# Nanobody swaps against the copper chaperone CopZ

The target is the copper chaperone CopZ from Bacillaceae.

Target sequence: MKETLKVEGMTCSCCVGKVEKSINQLDGVSSIKIDVDHKEVQVSFNKETVSLGQIKEKIEEEGYKVI

Starting nanobody, numbered sequentially rather than by an antibody scheme: QVQLVESGGGLVQPGGSLRLSCAASGFTFRVYAMGWYRQAPGKQRELVARFDSYGRTIYADSVKGRFTISGDNAKNTVYLQMNSLKPEDTAVYYCNAEEVYYGPRRLYVFYWGQGTQVTVSS

Predicted starting complex, target first:
Amino acid sequence: MKETLKVEGMTCSCCVGKVEKSINQLDGVSSIKIDVDHKEVQVSFNKETVSLGQIKEKIEEEGYKVI
Amino acid sequence: QVQLVESGGGLVQPGGSLRLSCAASGFTFRVYAMGWYRQAPGKQRELVARFDSYGRTIYADSVKGRFTISGDNAKNTVYLQMNSLKPEDTAVYYCNAEEVYYGPRRLYVFYWGQGTQVTVSS
């Protein structure tokens, strides 16, 4: 399953590592694509193993806002 | 479509050796780095070794001197030689790849394989 999230507060390349590290702790995520300029995070994941809600929560724990 | 395929896992006795391989295909941009992570049951996923396109390597302290990462950047393949294996090395080992595109948009893409089981027990 693939979903694109709009993430506010992601303003520099240093945010890329923080977002990736938070999401990669979740089992079932196969890829993460981050577009810093458009503030988008696209995740590919196994819906049976992880939920979009869990992914959003990890991003928000790092201090970013998911719209 | 990018695919990472791990191989080389298995059951081995303490003190033994295994060599993991990860074959990657389908990249659109330039692969910046490849590496290995591992996750034991009930534990967080941790970096084991990472090799970038500049030839720089990073190892977890717990594996330094025992594990060696190597790769063929032209073929998008990475290897992990694991020597002197210990029971605490038991985990699922995941291949990882990082792509970067510096065009009109800056894109950072991270990929993970499905993993290969390594079990070290008597």

All structures and binding effects described here are computed predictions, not laboratory measurements.

## R105G

Predicted affinity falls relative to the starting nanobody, which remains the template, the best design so far. In the binder's CDR3 loop, R105 lies against target D35 and H38, forming a salt bridge with the first and a hydrogen bond with the second. Glycine gives up both and only grazes target D37. Binder W112 gains contacts elsewhere, apparently too little to compensate.

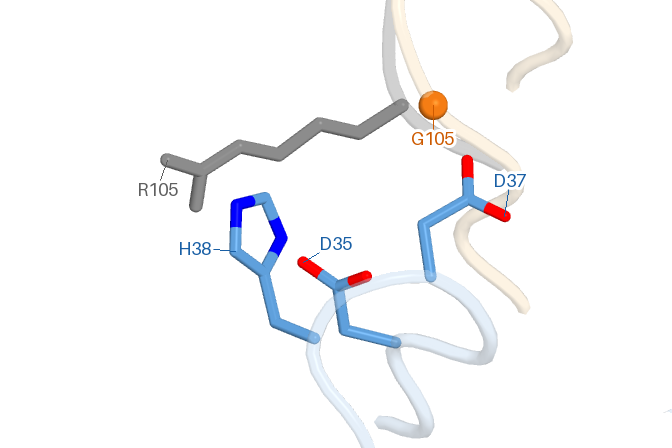
R105G beside target D35, D37 and H38, with the old side chain in gray, the new residue in orange and target residues in blue. Dashes in these pictures mark polar contacts in a single prediction; only those that persist from model to model count as bonds in the text.

## F110Y

This swap leaves predicted affinity essentially unchanged, and the template keeps F110. Either ring rests on target V16, E20 and I32, with a main-chain hydrogen bond to I32. The site seems to tolerate the added hydroxyl without benefiting from it. New contacts elsewhere, including a salt bridge from binder R45 to target D27, bring no net gain.

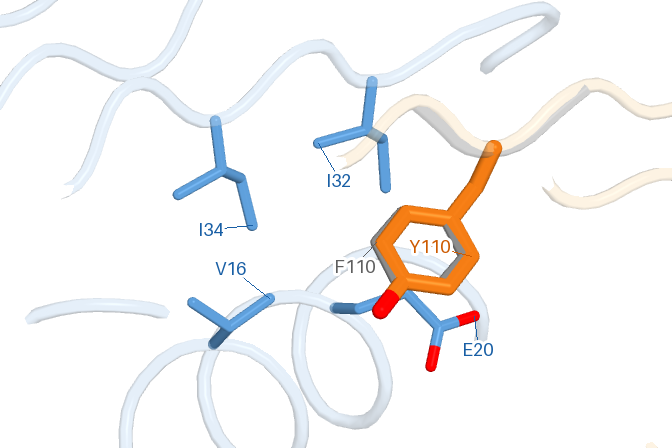
F110Y with target V16, E20, I32 and I34.

## Y108H

The mutant is expected to bind about as well as the template and is not carried forward. Binder Y108 covers target V16 and V36 while its backbone pairs with target I34. The smaller histidine ring keeps V16 and the pairing but no longer reaches V36. That contact may be dispensable, or it may be offset by gains at binder R106 and W112.

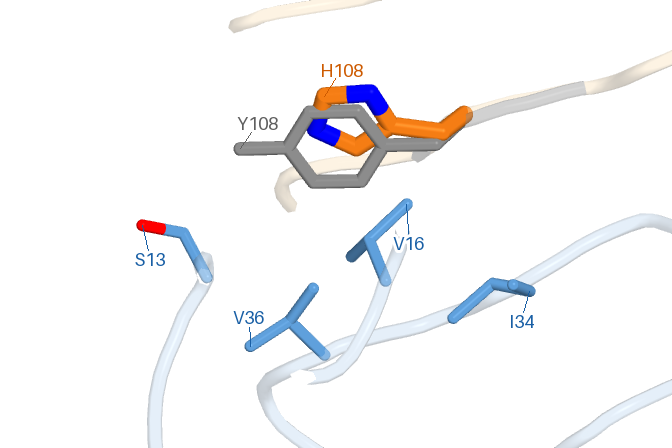
Y108H with target S13, V16, I34 and V36.

## L107D

Predicted affinity falls sharply, so L107 stays. The leucine lies across target K33 and D35, whereas the aspartate mutant cannot be placed reliably on the target. A likely cause is the exchange of a nonpolar contact for a negative charge close to target D35, despite the lysine nearby.

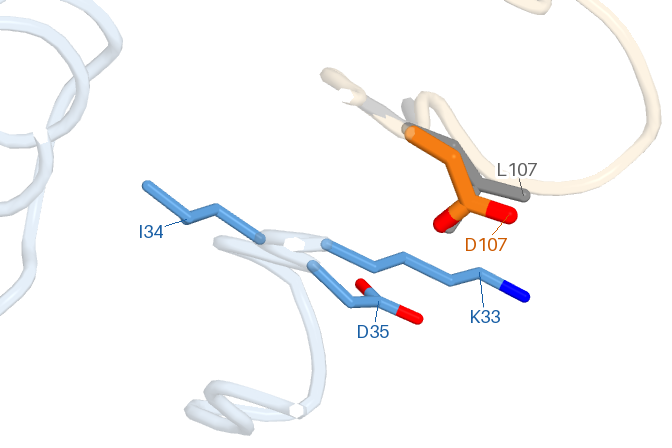
L107D next to target K33, I34 and D35.

## R105S

Serine here is predicted to boost binding, and this mutant becomes the template. It loses arginine's salt bridge to target D35 but, unlike glycine, keeps a hydrogen bond to target H38. This suggests that the H38 bond matters more than the charge, though glycine's flexibility could also explain the difference. Binder R106 gains a backbone pairing with target V36, and binder W112 reaches target E20 and I32, but the same gains accompany Y108H without a net benefit.

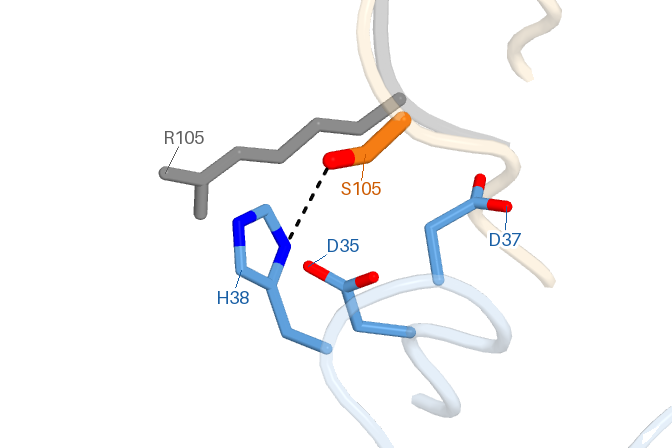
R105S with target D35, D37 and H38.

## F110M

The mutant is expected to be a much weaker binder than the S105 template and is dropped. In this template, F110 touches target V16 and E20. Methionine retains E20 and the main-chain bond to target I32 but loses V16. A flexible chain probably covers this patch less well than a broad, rigid ring.

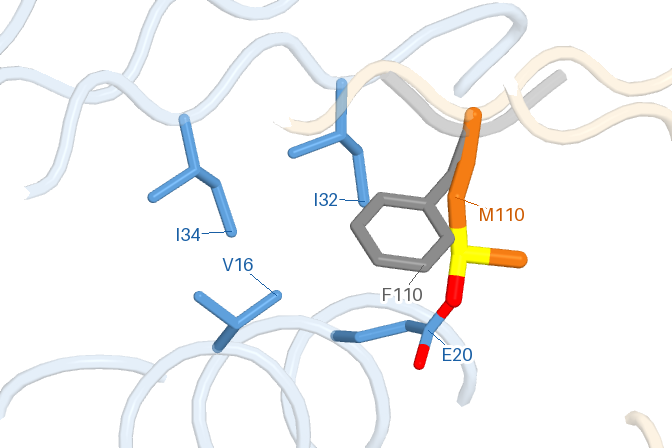
F110M among target V16, E20, I32 and I34.

## R106M

This swap is predicted to diminish binding, and R106 is retained. The arginine leans on target V36, pairs with its backbone, and holds target D37 through both a salt bridge and a backbone hydrogen bond. Methionine only skims the target from I34 to D37. The disturbance extends along the loop: binder S105 trades its bond to target H38 for contact with D37, and binder Y108 leaves target V36. Arginine thus appears to anchor this end of CDR3.

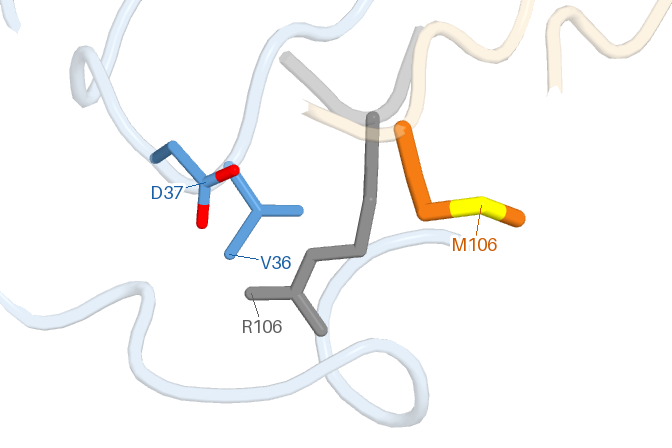
R106M beside target V36 and D37.

## Y108K

With lysine at 108, predicted affinity falls steeply, leaving the template as it is. Of tyrosine's contacts, lysine keeps target V16 and the backbone bond to I34 and loses V36. Histidine does the same without penalty, so the lost contact alone does not explain the result. Plausibly, a flexible, charged chain suits these nonpolar valines far less than a ring does.

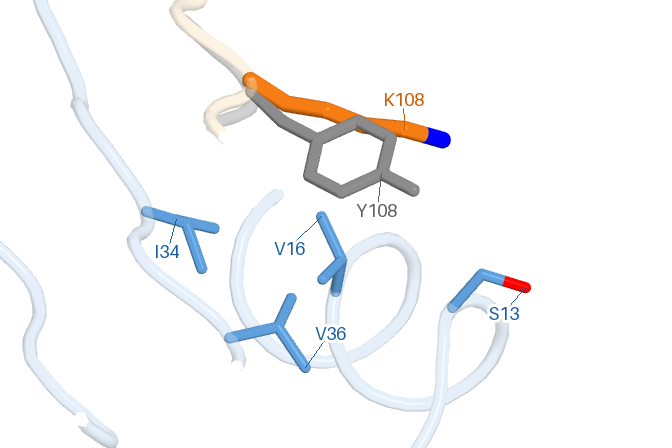
Y108K with target S13, V16, I34 and V36.

## Y111S

Predicted affinity rises, and the template now carries R105S+Y111S. Tyrosine sits against target S31, while serine makes only glancing contact with target S30 and S31. No new interaction accounts for the gain. One possibility is that a small side chain lets the neighboring binder residues, F110 and W112, settle more easily.

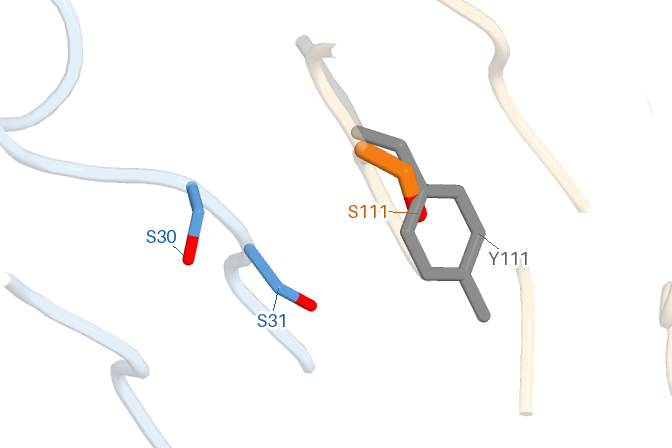
Y111S near target S30 and S31.

## R106F

This mutant is expected to be a weaker binder than the new template and is set aside. Phenylalanine preserves the backbone hydrogen bonds to target V36 and D37, but lacks arginine's close fit against V36 and its salt bridge to D37. Backbone bonding alone seems insufficient here, as a neutral ring cannot complement the target's negative charge.

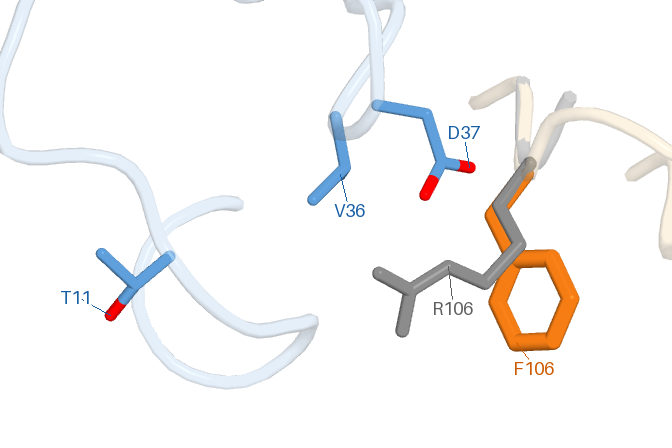
R106F with target T11, V36 and D37.

## F110T

Threonine is predicted to diminish binding greatly, so the template keeps its phenylalanine. F110 contacts target V16, E20 and I32 and makes backbone hydrogen bonds with S31 and I32. The mutant docks differently, with T110 pairing with the backbone of target I34 and touching D35. The shift suggests that the large ring helps hold CDR3 in register along the target strand.

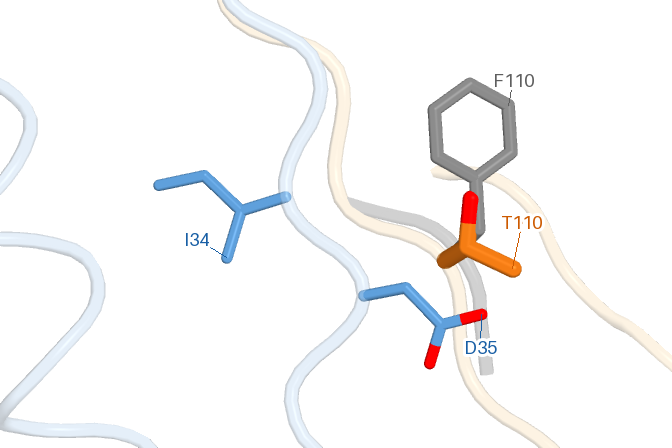
F110T near target I34 and D35, with the old binder overlaid on the new pose.

## R106W

Predicted affinity falls by a wide margin, and the swap is discarded. Like phenylalanine, tryptophan keeps the backbone bonds to target V36 and D37 while losing the V36 packing and the D37 salt bridge. The contacts do not show why it fares worse than phenylalanine, although its greater bulk may be harder to accommodate.

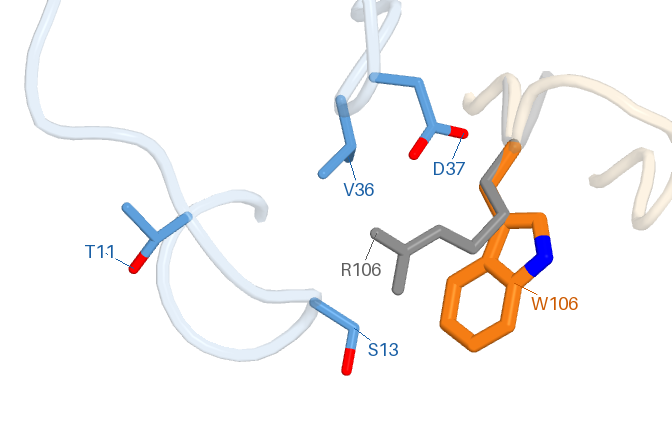
R106W with target T11, S13, V36 and D37.

## F110I

A much weaker binder is expected from this swap, and F110 stays. Isoleucine still meets target E20 and I32 and pairs with the I32 backbone, but loses V16 and the backbone bond to S31. Binder E98 also comes close to target E20, putting like charges together. Methionine, threonine and isoleucine all miss target V16, whereas tyrosine reaches it, which points to a need for an aromatic ring's reach and shape.

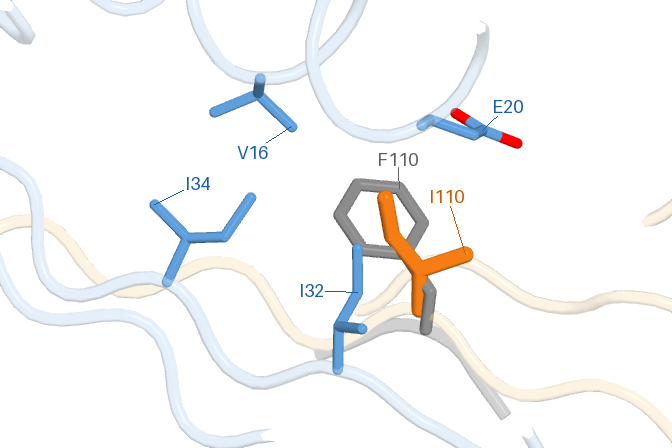
F110I among target V16, E20, I32 and I34.

## S105L

Leucine at 105 is predicted to diminish binding severely and is not adopted. The serine's hydrogen bond to target H38 disappears, and L105 turns up at the other end of the site, against target N24, V29, S30 and I32. A nonpolar side chain cannot supply that bond and may favor a different docking arrangement that shelters it from water.

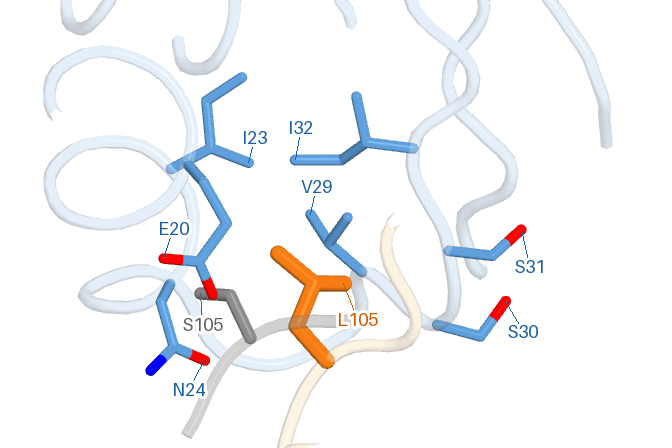
S105L near target N24, V29, S30 and I32, with the old binder overlaid on the new pose.

## L107V

The mutant is expected to be a stronger binder and takes over as the template. In the preceding template, L107 contacts only target D35, while valine spans both K33 and D35. Its branching close to the backbone favors an extended strand, which may steady CDR3 alongside the target. The binder's framework could also contribute, since Q39 gains a hydrogen bond to target D27 and W112 gains contact with target S30.

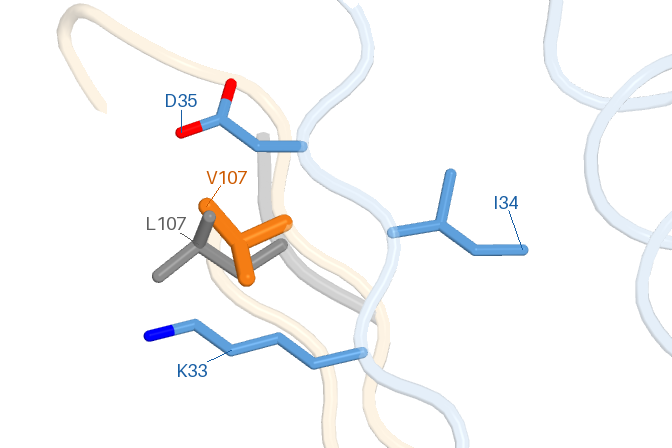
L107V next to target K33, I34 and D35.

## Y108D

Predicted affinity falls drastically, and Y108 is kept. Tyrosine covers target V16 and V36 and pairs with the I34 backbone, but the aspartate mutant yields no dependable bound structure. Together with the lysine result, this suggests that the valine patch tolerates a charge of either sign poorly.

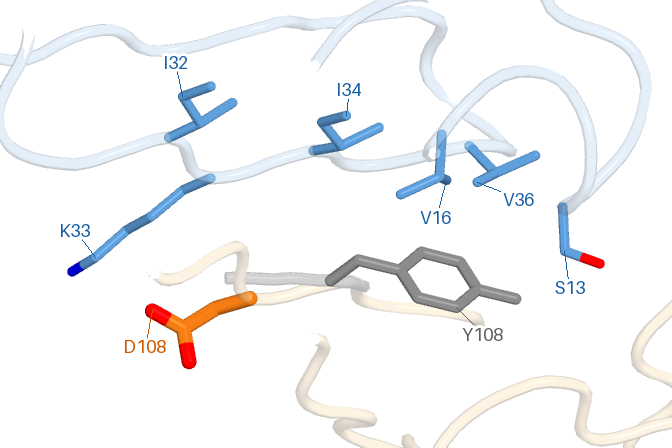
Y108D with target V16, I34, V36 and their neighbors.

## S111L

This swap is predicted to diminish binding, so S111 remains. Both serine and leucine merely brush target S30 and S31, but with leucine, binder W112 no longer rests against S30. Since serine also outperforms tyrosine, bulk at 111 seems to offer little and may hinder the fit of its neighbors.

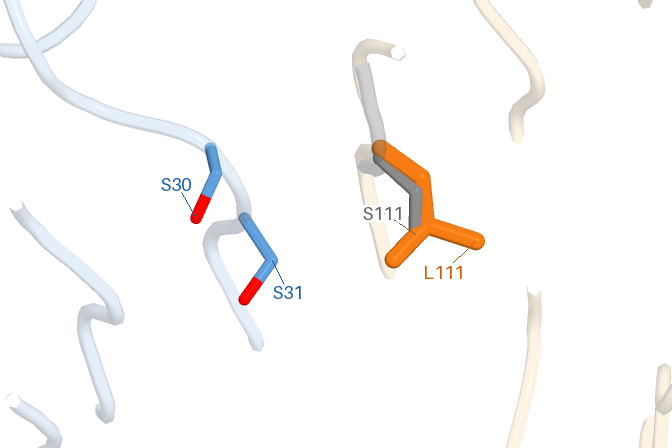
S111L near target S30 and S31.

## R105S+L107V+Y111S

The best design overall combines these three swaps. It is expected to be a much stronger binder than the starting nanobody, and its interface is predicted with confidence.

Final sequence: QVQLVESGGGLVQPGGSLRLSCAASGFTFRVYAMGWYRQAPGKQRELVARFDSYGRTIYADSVKGRFTISGDNAKNTVYLQMNSLKPEDTAVYYCNAEEVYYGPSRVYVFSWGQGTQVTVSS

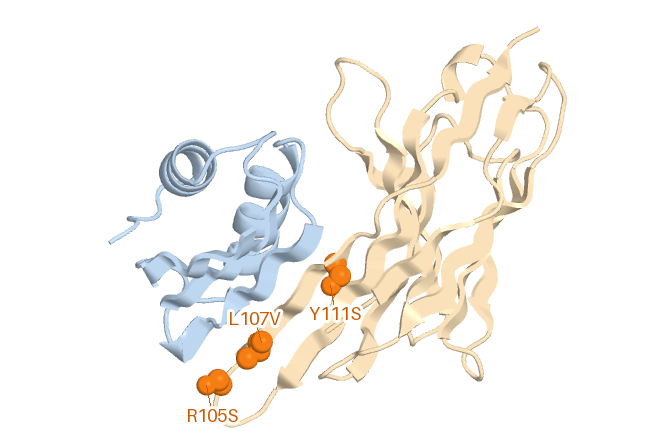
The whole final complex, with the target in pale blue, the binder in pale orange and the side chains of R105S+L107V+Y111S as orange spheres.

## What CopZ wants from a binder

The predictions favor an extended CDR3 running alongside the target's strand. The backbones of binder residues 106, 108, 110 and 112 pair with target V36, I34, I32 and S30, respectively, and their side chains carry much of the interface. Position 106 does best with arginine, which complements target D37. Position 108 favors a ring, tyrosine or histidine, against target V16. Position 110 calls for phenylalanine or tyrosine over target V16, E20 and I32. Binder W112, which is never varied, covers target E20, N24 and S30 to I32.

In the supporting positions, the predictions prefer compact side chains: serine at 105 to bond with target H38, valine at 107 across target K33 and D35, and serine at 111, where there is little contact. Binder framework residues Q39, Q44 and R45 add contacts with the target between N24 and V29, though no swap tests their importance.

The predictions argue against aspartate at 107, aspartate or lysine at 108, nonaromatic residues at 110 and hydrophobic replacements for R106. Glycine or leucine at 105 and bulky side chains at 111 are also disfavored.